Side-chain replacements in a nanobody against a PTS EIIB domain

The target was a PTS EIIB type-2 domain-containing protein from Bacilli: MANNKKNILFVCATGIATSTVVAEKTMDFLHENGLDADYVQTNVASLPEYDKNDADLIVATTEVPYETGIPVIRALPLITGIGADKVLDDIKKEIEK

The starting binder was a nanobody of 120 residues: QVQLVESGGGLVQAGGSLRLSCAASGFISSIKSMAWYRQAPGKQRELVAAITRDGRTYYADFVKGRFTISRGNAKNTVYLQMNSLSVEDTAVYYCATLTFSRNRTQERYWGQGTQVTVSS

Here is the predicted structure of the unmutated complex.
């Protein structure tokens, strides 16, 4: 089984509760659109240990202060609800690349 | 599942050098990165340097070019060459590794630590 799935890092500052909400909303949206992805939930402090081969997209609820080589989408709107559609569309475009 | 053993710590004069070593065992094929952290008394543990599976390195700002992280030939050993040491570098240094399974949170394993003491 060749793995052509994209891999998403869901990132928050501390804990994993907010990244779980973001991950659930993101994955629900992708599945509704006939897409799928793998994912890992992590925190900002661990990002220096990742490189561009570890994931295709970072979806973060906080600022990402490290250069990882992985594209970053800020996803706080998925928690607040304001601007969520735009964020989901941006995520979909990255996964489709 | 992964065991880490550090060595190479000790007492050194300010301006001196030490080389720390860390050997990993167990499920080493799952290791994605290896890193050095340190913890001084009364402070939180902080990342010093990391090396990823493909060899990219990261250094904390306080390192300022004085330390070099590298991997051994078998990829289950990591080194930290520490030059131009100062009293502020006094800490317990921990080897750490990051592994992950997709659709999960990451997993991290720690060694027992090795003491580095820098005297003036």
């Amino acid at each position: 089984m060749a793995n052509n799935k994209k891999n998403i890092l869901f990132v928050c500052a501390t804990g994993i509760a907010t990244s779980t909400v973001v991950a659930e909303k993101t994955m629900d949206f992708l599945h509704e659109n006939g897409l799928d992805a793998d994912y890992v939930q992590t925190n900002v402090a661990s990002l220096p240990e990742y490189d561009k081969n570890d994931a295709d997209l970072i979806v973060a609820t906080t600022e990402v202060p490290y250069e990882t080589g992985i594209p970053v989408i800020r996803a706080l709107p998925l928690i607040t609800g304001i601007g969520a559609d735009k964020v989901l569309d941006d995520i979909k475009k990255e996964i489709e690349k | 599942q992964v065991q880490l053993v550090e060595s190479g710590g000790g007492l050194v004069q300010a301006g001196g050098s030490l080389r720390l070593s860390c050997a990993a065992s167990g499920f080493i094929s799952s290791i994605k990165s290896m890193a050095w952290y340190r913890q001084a008394p009364g402070k939180q543990r902080e990342l010093v340097a990391a090396i990823t599976r493909d060899g990219r390195t990261y250094y904390a700002d306080f390192v300022k070019g004085r330390f070099t992280i590298s991997r051994g030939n078998a990829k289950n050993t990591v080194y930290l060459q520490m030059n131009s040491l100062s009293v502020e570098d006094t800490a317990v240094y921990y080897c750490a590794t990051l592994t992950f399974s997709r659709n999960r949170t990451q997993e991290r394993y720690w060694g027992q630590g090795t003491q580095v003491t820098v005297s003036s």

Residues are numbered sequentially along each chain, without an antibody numbering scheme. Every structure and binding outcome here was computed, not measured.

The site had two parts. Along a target strand running through D38, Y39, V40 and Q41, the binder's CDR3 loop paired backbone to backbone. Nearby, a short target helix carrying S46, P48 and E49 led into a loop with Y50 and D51. The binder's S33, Y37 and R108 converged on target E49, while its CDR2 lay against the helix and loop. Each trial was compared with the best design so far, called the reference, which at first was the starting binder.

Trial 1 combined S33→W and R108→Y, and predicted binding was greatly weakened. In the reference, binder S33 hydrogen-bonded to target E49, and binder R108 formed a salt bridge with that glutamate and a hydrogen bond to target S46. The variant could not be placed reliably on the target. Crowding the glutamate and removing its positive partner were both plausible causes.

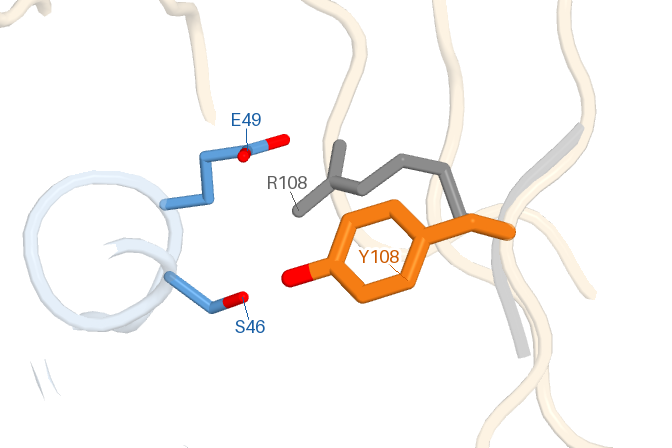
R108→Y is shown near target S46 and E49, with the variant laid onto the reference pose, the old side chain gray, the new one orange and target residues blue. Each close-up shows one of several predicted models, with close polar atoms joined by dashes; the text follows the consensus of the predictions, so the two can differ.

In trial 2, R56→F was predicted to make a far poorer binder. The CDR2 arginine had hydrogen-bonded to the backbone of target P48 and Y50 and rested against target D51. No dependable pose emerged for the variant. Phenylalanine has neither side-chain donors nor a positive charge, so it probably suited this patch of carbonyls and carboxylate badly.

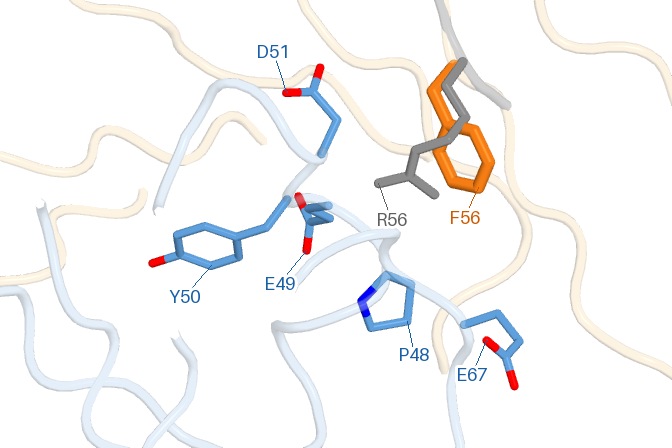
R56→F is shown laid onto the reference pose, with target P48, E49, Y50, D51 and E67.

For R53→Y with R56→P in trial 3, the model expected binding to fall sharply. Binder R53 had only grazed target D51, whereas R56 had bonded to the target backbone. Proline cannot supply those bonds and may also have distorted CDR2. The binding geometry was again uncertain, and since the loss of R56 could have sufficed, little was learned about tyrosine at 53.

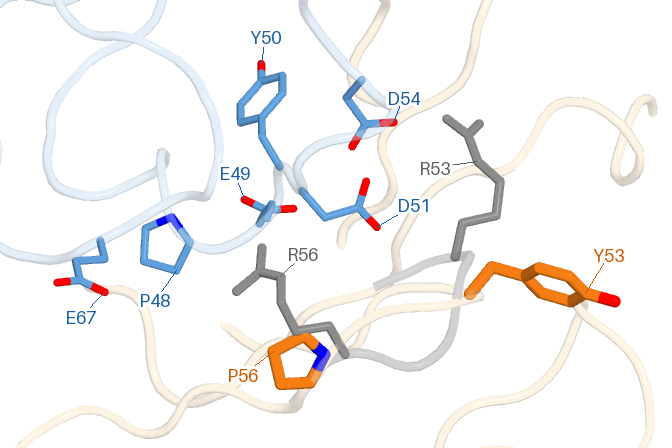
R56→P and R53→Y are shown with target P48, E49, Y50, D51, D54 and E67.

When S101→I and R104→I were introduced in trial 4, binding was predicted to weaken. Binder S101 had made slight contact with target V40, and the backbone of R104 had paired with that of target Q41. Isoleucine branches close to the backbone and may have changed the shape of CDR3, but without a trustworthy pose the cause remained open.

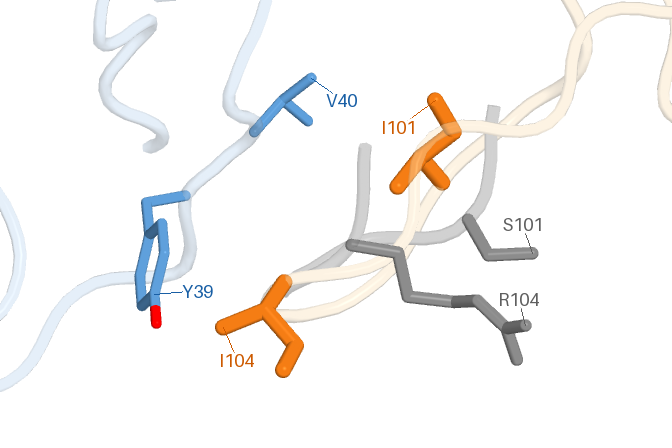
R104→I and S101→I are shown with target Y39 and V40.

Trial 5 assessed F100→Y, and the variant far outperformed the reference in predicted binding. Phenylalanine had packed against target V40. Tyrosine kept that contact, added packing against target Y50 and D54, and hydrogen-bonded to target D54 and the backbone of D51. Binder A50 also came against target E49. The added hydroxyl apparently let a ring seated on a nonpolar surface reach the polar groups at its rim. This variant became the reference.

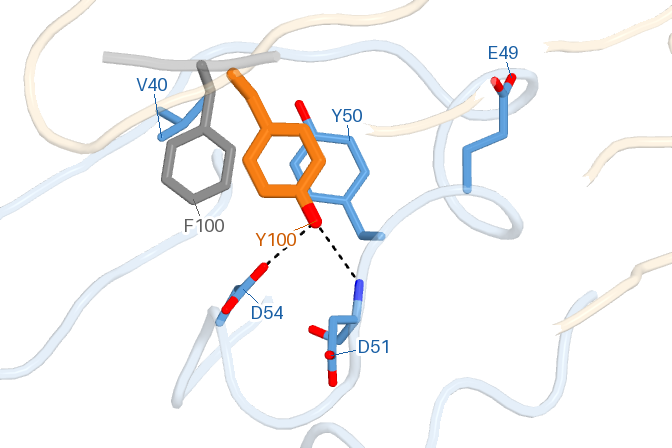
F100→Y is shown with target V40, E49, Y50, D51 and D54.

Checked computationally in trial 6, the binder replacements D54→S and R104→S looked like an upgrade. Binder D54 had held a negative charge close to target D51. Serine hydrogen-bonded to that aspartate instead, and binder T52 and R56 gained a hydrogen bond and a salt bridge to it, respectively. Binder R104 only brushed target Y39 and V40 in the reference, while S104 paired with the backbone of target Q41. Binder Y100 lost its bond to the target D51 backbone. Relief of charge repulsion was a reasonable explanation, although the two effects were not separated. Both replacements were carried forward.

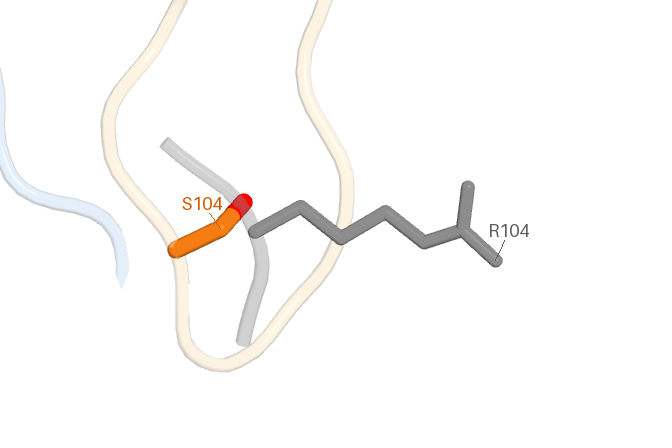
R104→S is shown, with no target residue close enough to be drawn.

Trial 7 paired N103→G with T105→P, and predicted binding weakened relative to the reference. Binder N103 had packed against and hydrogen-bonded to target D38 and Y39, whereas glycine kept only the backbone pairing with Y39. Proline scarcely reached target Q41, on which threonine had rested, and binder S104 lost its backbone bond there. Either replacement could have loosened CDR3 along the strand.

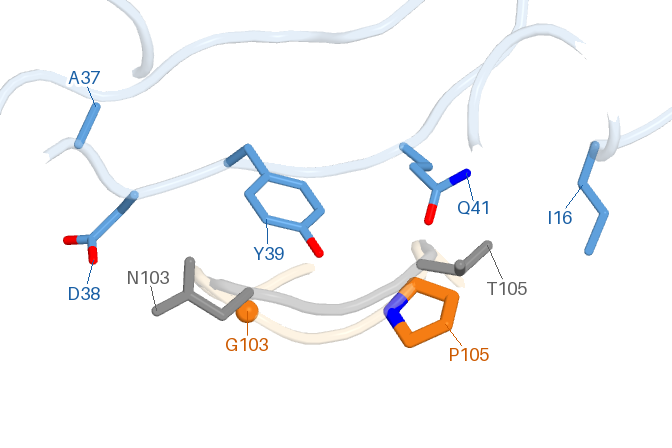
N103→G and T105→P are shown with target I16, A37, D38, Y39 and Q41.

In trial 8, N103→G with S104→R was predicted to leave a poorer binder. Glycine again retained only the backbone bond to target Y39. Arginine gave up the backbone bond to target Q41 for glancing contacts along the strand, and binder R102 lost a hydrogen bond to target N3. The longer side chain at 104 seemed to offer little in return for these losses.

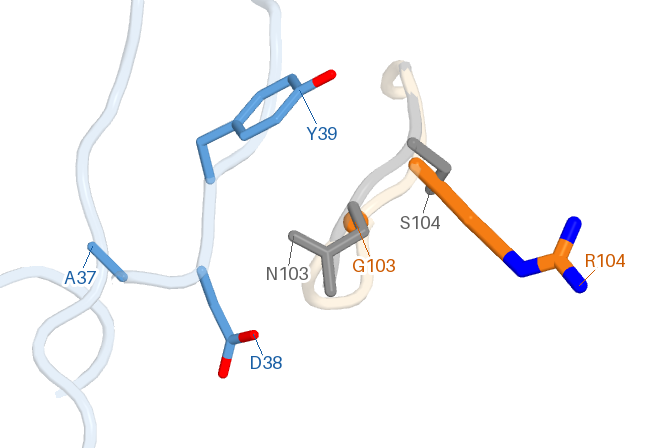
N103→G and S104→R are shown with target A37, D38 and Y39.

For Q106→E in trial 9, the model expected binding to hold. Glutamate has nearly the shape of glutamine, and it preserved the backbone pairing with target Q41 and the hydrogen bonds to target T42, S46 and Y50. Elsewhere, binder K32 gained a salt bridge to target D54, while binder Y100 lost its hydrogen bond to that residue and some packing. These shifts may have offset each other, and the reference was retained.

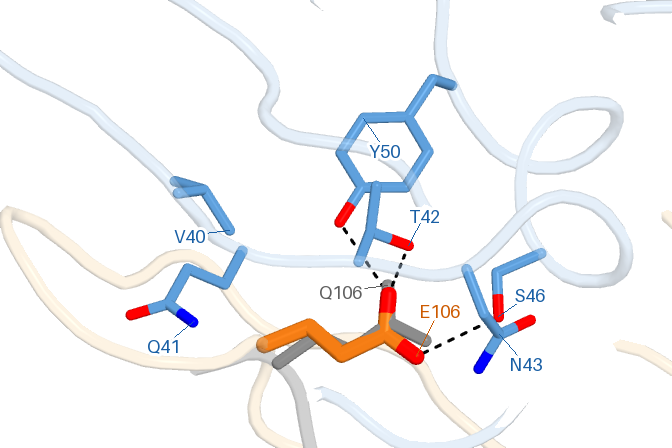
Q106→E is shown with target V40, Q41, T42, N43, S46 and Y50.

With S33→R and T105→H introduced in trial 10, binding was predicted to weaken greatly. Binder S33 had sat against target E49 and T105 against target Q41, and the variant had no well-defined pose. Arginine might seem a natural partner for glutamate, but binder Y37 and R108 already bordered it, so there may have been no room. A contribution from the histidine could not be excluded.

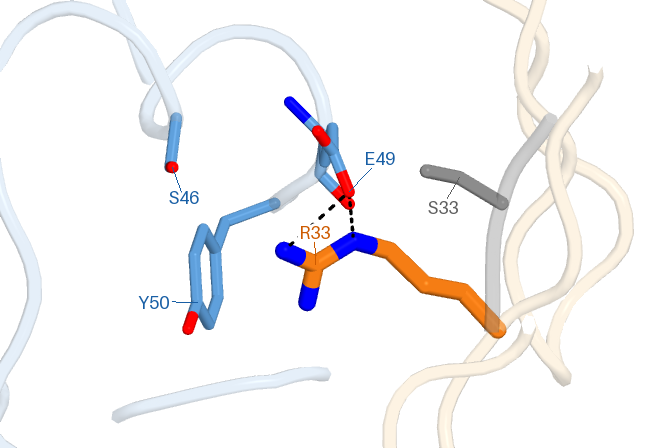
S33→R is shown with target S46, E49 and Y50.

Trial 11 assessed Y100→F with N103→G, and predicted binding fell far below the reference. Phenylalanine still lay against target V40, Y50 and D54 but could not hydrogen-bond to the aspartate. Glycine shed the contacts with target D38 and the packing against Y39. Because the ring's packing survived, the loss probably reflected the missing hydroxyl, the missing asparagine side chain, or both.

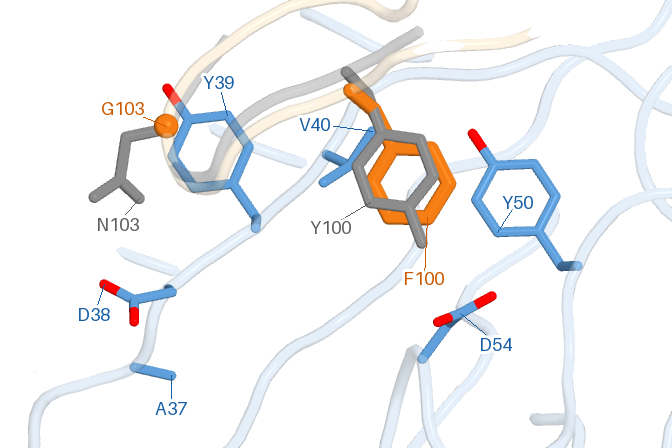
Y100→F and N103→G are shown with target A37, D38, Y39, V40, Y50 and D54.

In trial 12, R53→H with S101→K looked like an improvement in computed binding. Histidine, like arginine before it, only skimmed target D51, and lysine made marginal contact with target V40. The backbone of binder S54 gained a hydrogen bond to target D51, but binder Y100 lost its contacts with target D54, and binder R102 its bond to target N3. The contacts did not clearly explain the gain. Both replacements entered the reference.

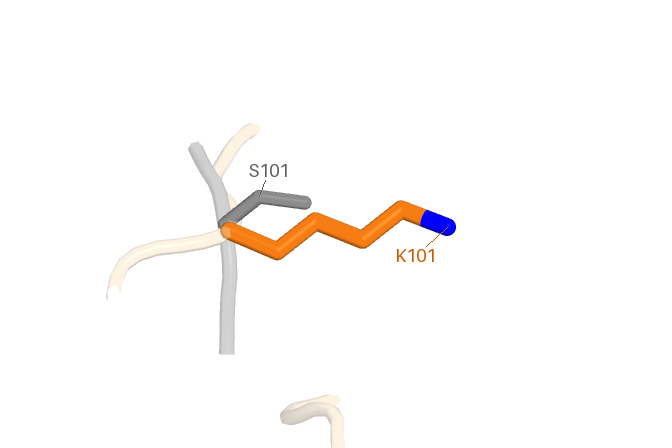
S101→K is shown, with no target residue near enough to be drawn.

Trial 13 made S33→A, and predicted binding was essentially unchanged. Alanine still packed against target E49 but lost the serine's hydrogen bond. Meanwhile binder Y100 regained its contacts with target D54, and binder R102 its bond to target N3. The serine hydroxyl appeared dispensable, perhaps because the glutamate had other polar partners. The reference kept serine.

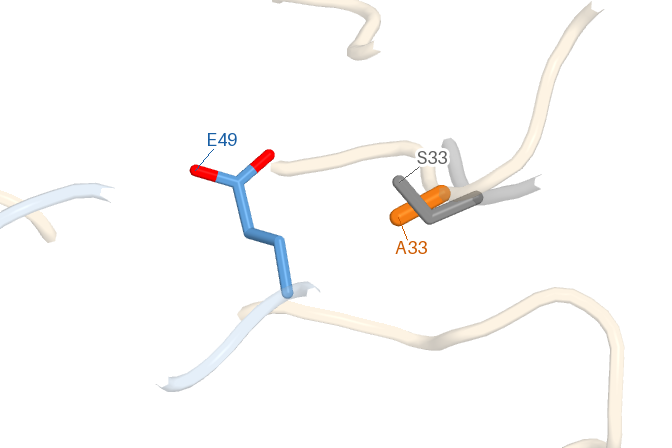
S33→A is shown with target E49.

In trial 14, L98→I was predicted to leave the binder about as good as the reference. Leucine had touched target E49 and Y50, whereas isoleucine packed only against Y50, and binder Y100 again engaged target D54. The position seemed to tolerate different branching in a nonpolar side chain of the same size. The replacement was not kept.

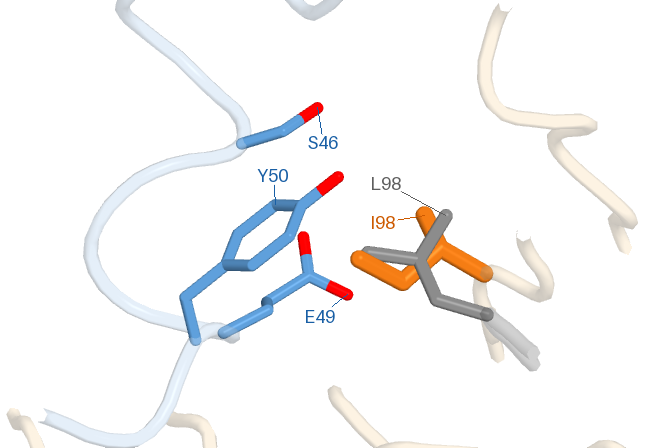
L98→I is shown with target S46, E49 and Y50.

For S33→T in trial 15, the model expected binding to stay level. Threonine packed against target E49 and hydrogen-bonded to its backbone. Binder L47 replaced T52 in packing against that glutamate, binder Y58 lost touch with target Y66, and binder Y100 regained target D54. As with alanine, the result suggested that small size mattered more here than one particular bond. The reference stood.

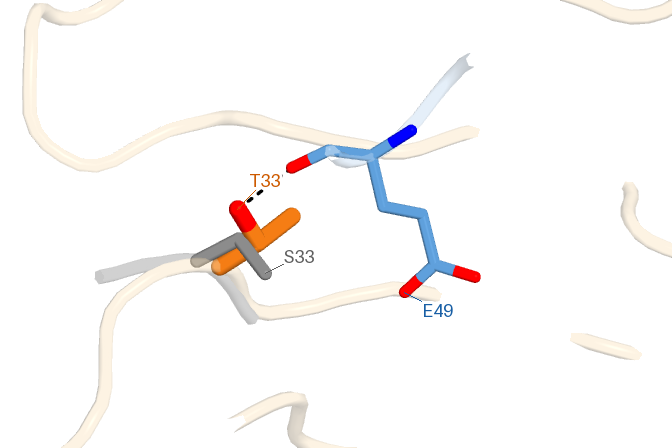
S33→T is shown with target E49.

When Y58→W and S104→R were introduced in trial 16, binding was predicted to weaken. Tryptophan lay against target P48 and Y66 as tyrosine had, and this time arginine at 104 kept the backbone bond to target Q41. Binder Y100 even gained packing against target D54. The contacts therefore did not account for the decline, which could not be assigned to either larger side chain.

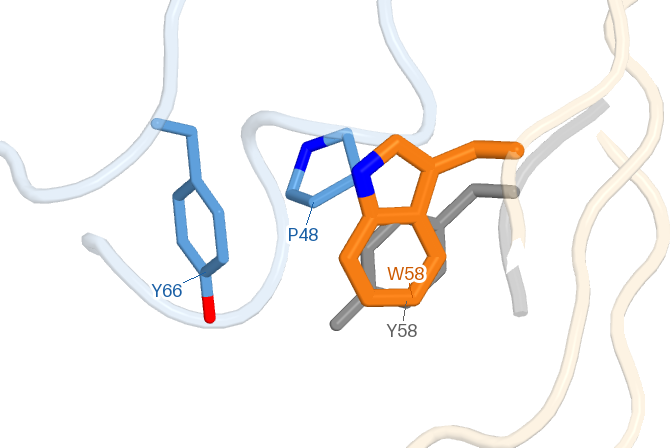
Y58→W is shown with target P48 and Y66.

Trial 17 assessed Q106→M, and the variant was predicted to perform like the reference. Methionine kept the backbone bond to target Q41 and the packing against T42, but lost the hydrogen bonds to target T42, S46 and Y50. Binder Y100 recovered its contacts with target D54. Taken with the glutamate variant, this suggested that backbone pairing and a side chain of suitable length mattered more than the amide. Glutamine was retained.

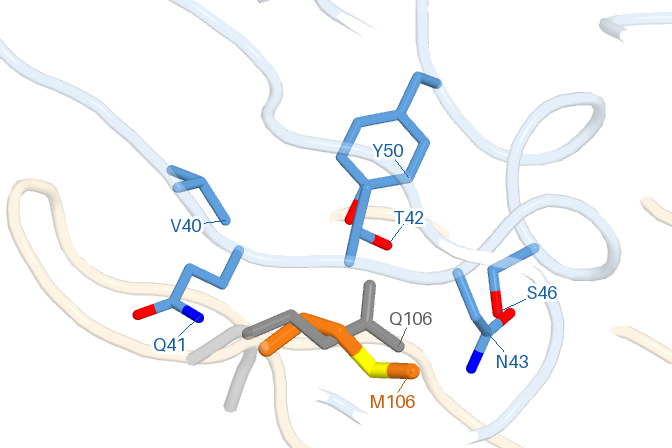
Q106→M is shown with target V40, Q41, T42, N43, S46 and Y50.

Checked computationally in trial 18, N103→G alone looked like a large downgrade. Backbone pairing with target Y39 survived, but the asparagine's other hydrogen bonds and packing at target D38 and Y39 disappeared. A regained bond from binder Y100 to target D54 did not compensate. This trial isolated the cost of glycine, which probably came from the lost contacts and perhaps from a more flexible loop.

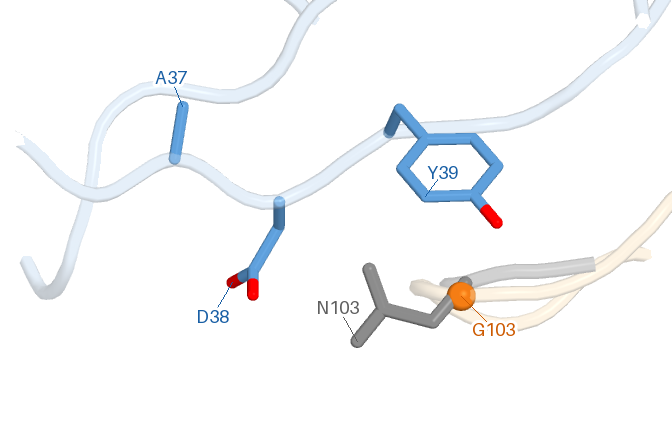
N103→G is shown with target A37, D38 and Y39.

The best design overall was that of trial 12, which carried R53→H, D54→S, F100→Y, S101→K and R104→S and was predicted to bind far better than the start. Its sequence was: QVQLVESGGGLVQAGGSLRLSCAASGFISSIKSMAWYRQAPGKQRELVAAITHSGRTYYADFVKGRFTISRGNAKNTVYLQMNSLSVEDTAVYYCATLTYKRNSTQERYWGQGTQVTVSS

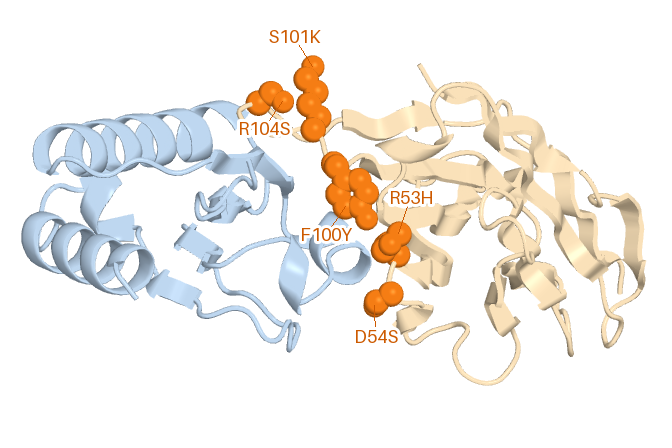
The final complex is shown with the target pale blue, the binder pale orange and the side chains that differ from the start as orange spheres.

Around target E49, the predictions favored a small binder residue at 33, whether serine, alanine or threonine, with Y37 and R108 as polar partners and leucine or isoleucine at 98 against target Y50. Near target D51, they favored binder R56, which reached both backbone and carboxylate, and the best design placed a neutral serine at 54. Binder Y58 covered target P48 and Y66. At binder position 100, tyrosine was strongly preferred to phenylalanine, although its contacts varied between models and were absent from that of the best design.

Along the target strand, the predictions favored a backbone-paired CDR3, with R102 facing target D38, asparagine at 103, serine at 104, and glutamine, glutamate or methionine at 106. They argued most directly against phenylalanine at 56 and glycine at 103. On the less certain evidence of paired replacements, they also discouraged bulk at 33, loss of the arginine at 108, proline at 56, larger side chains at 58 and 104, and a negative charge beside target D51.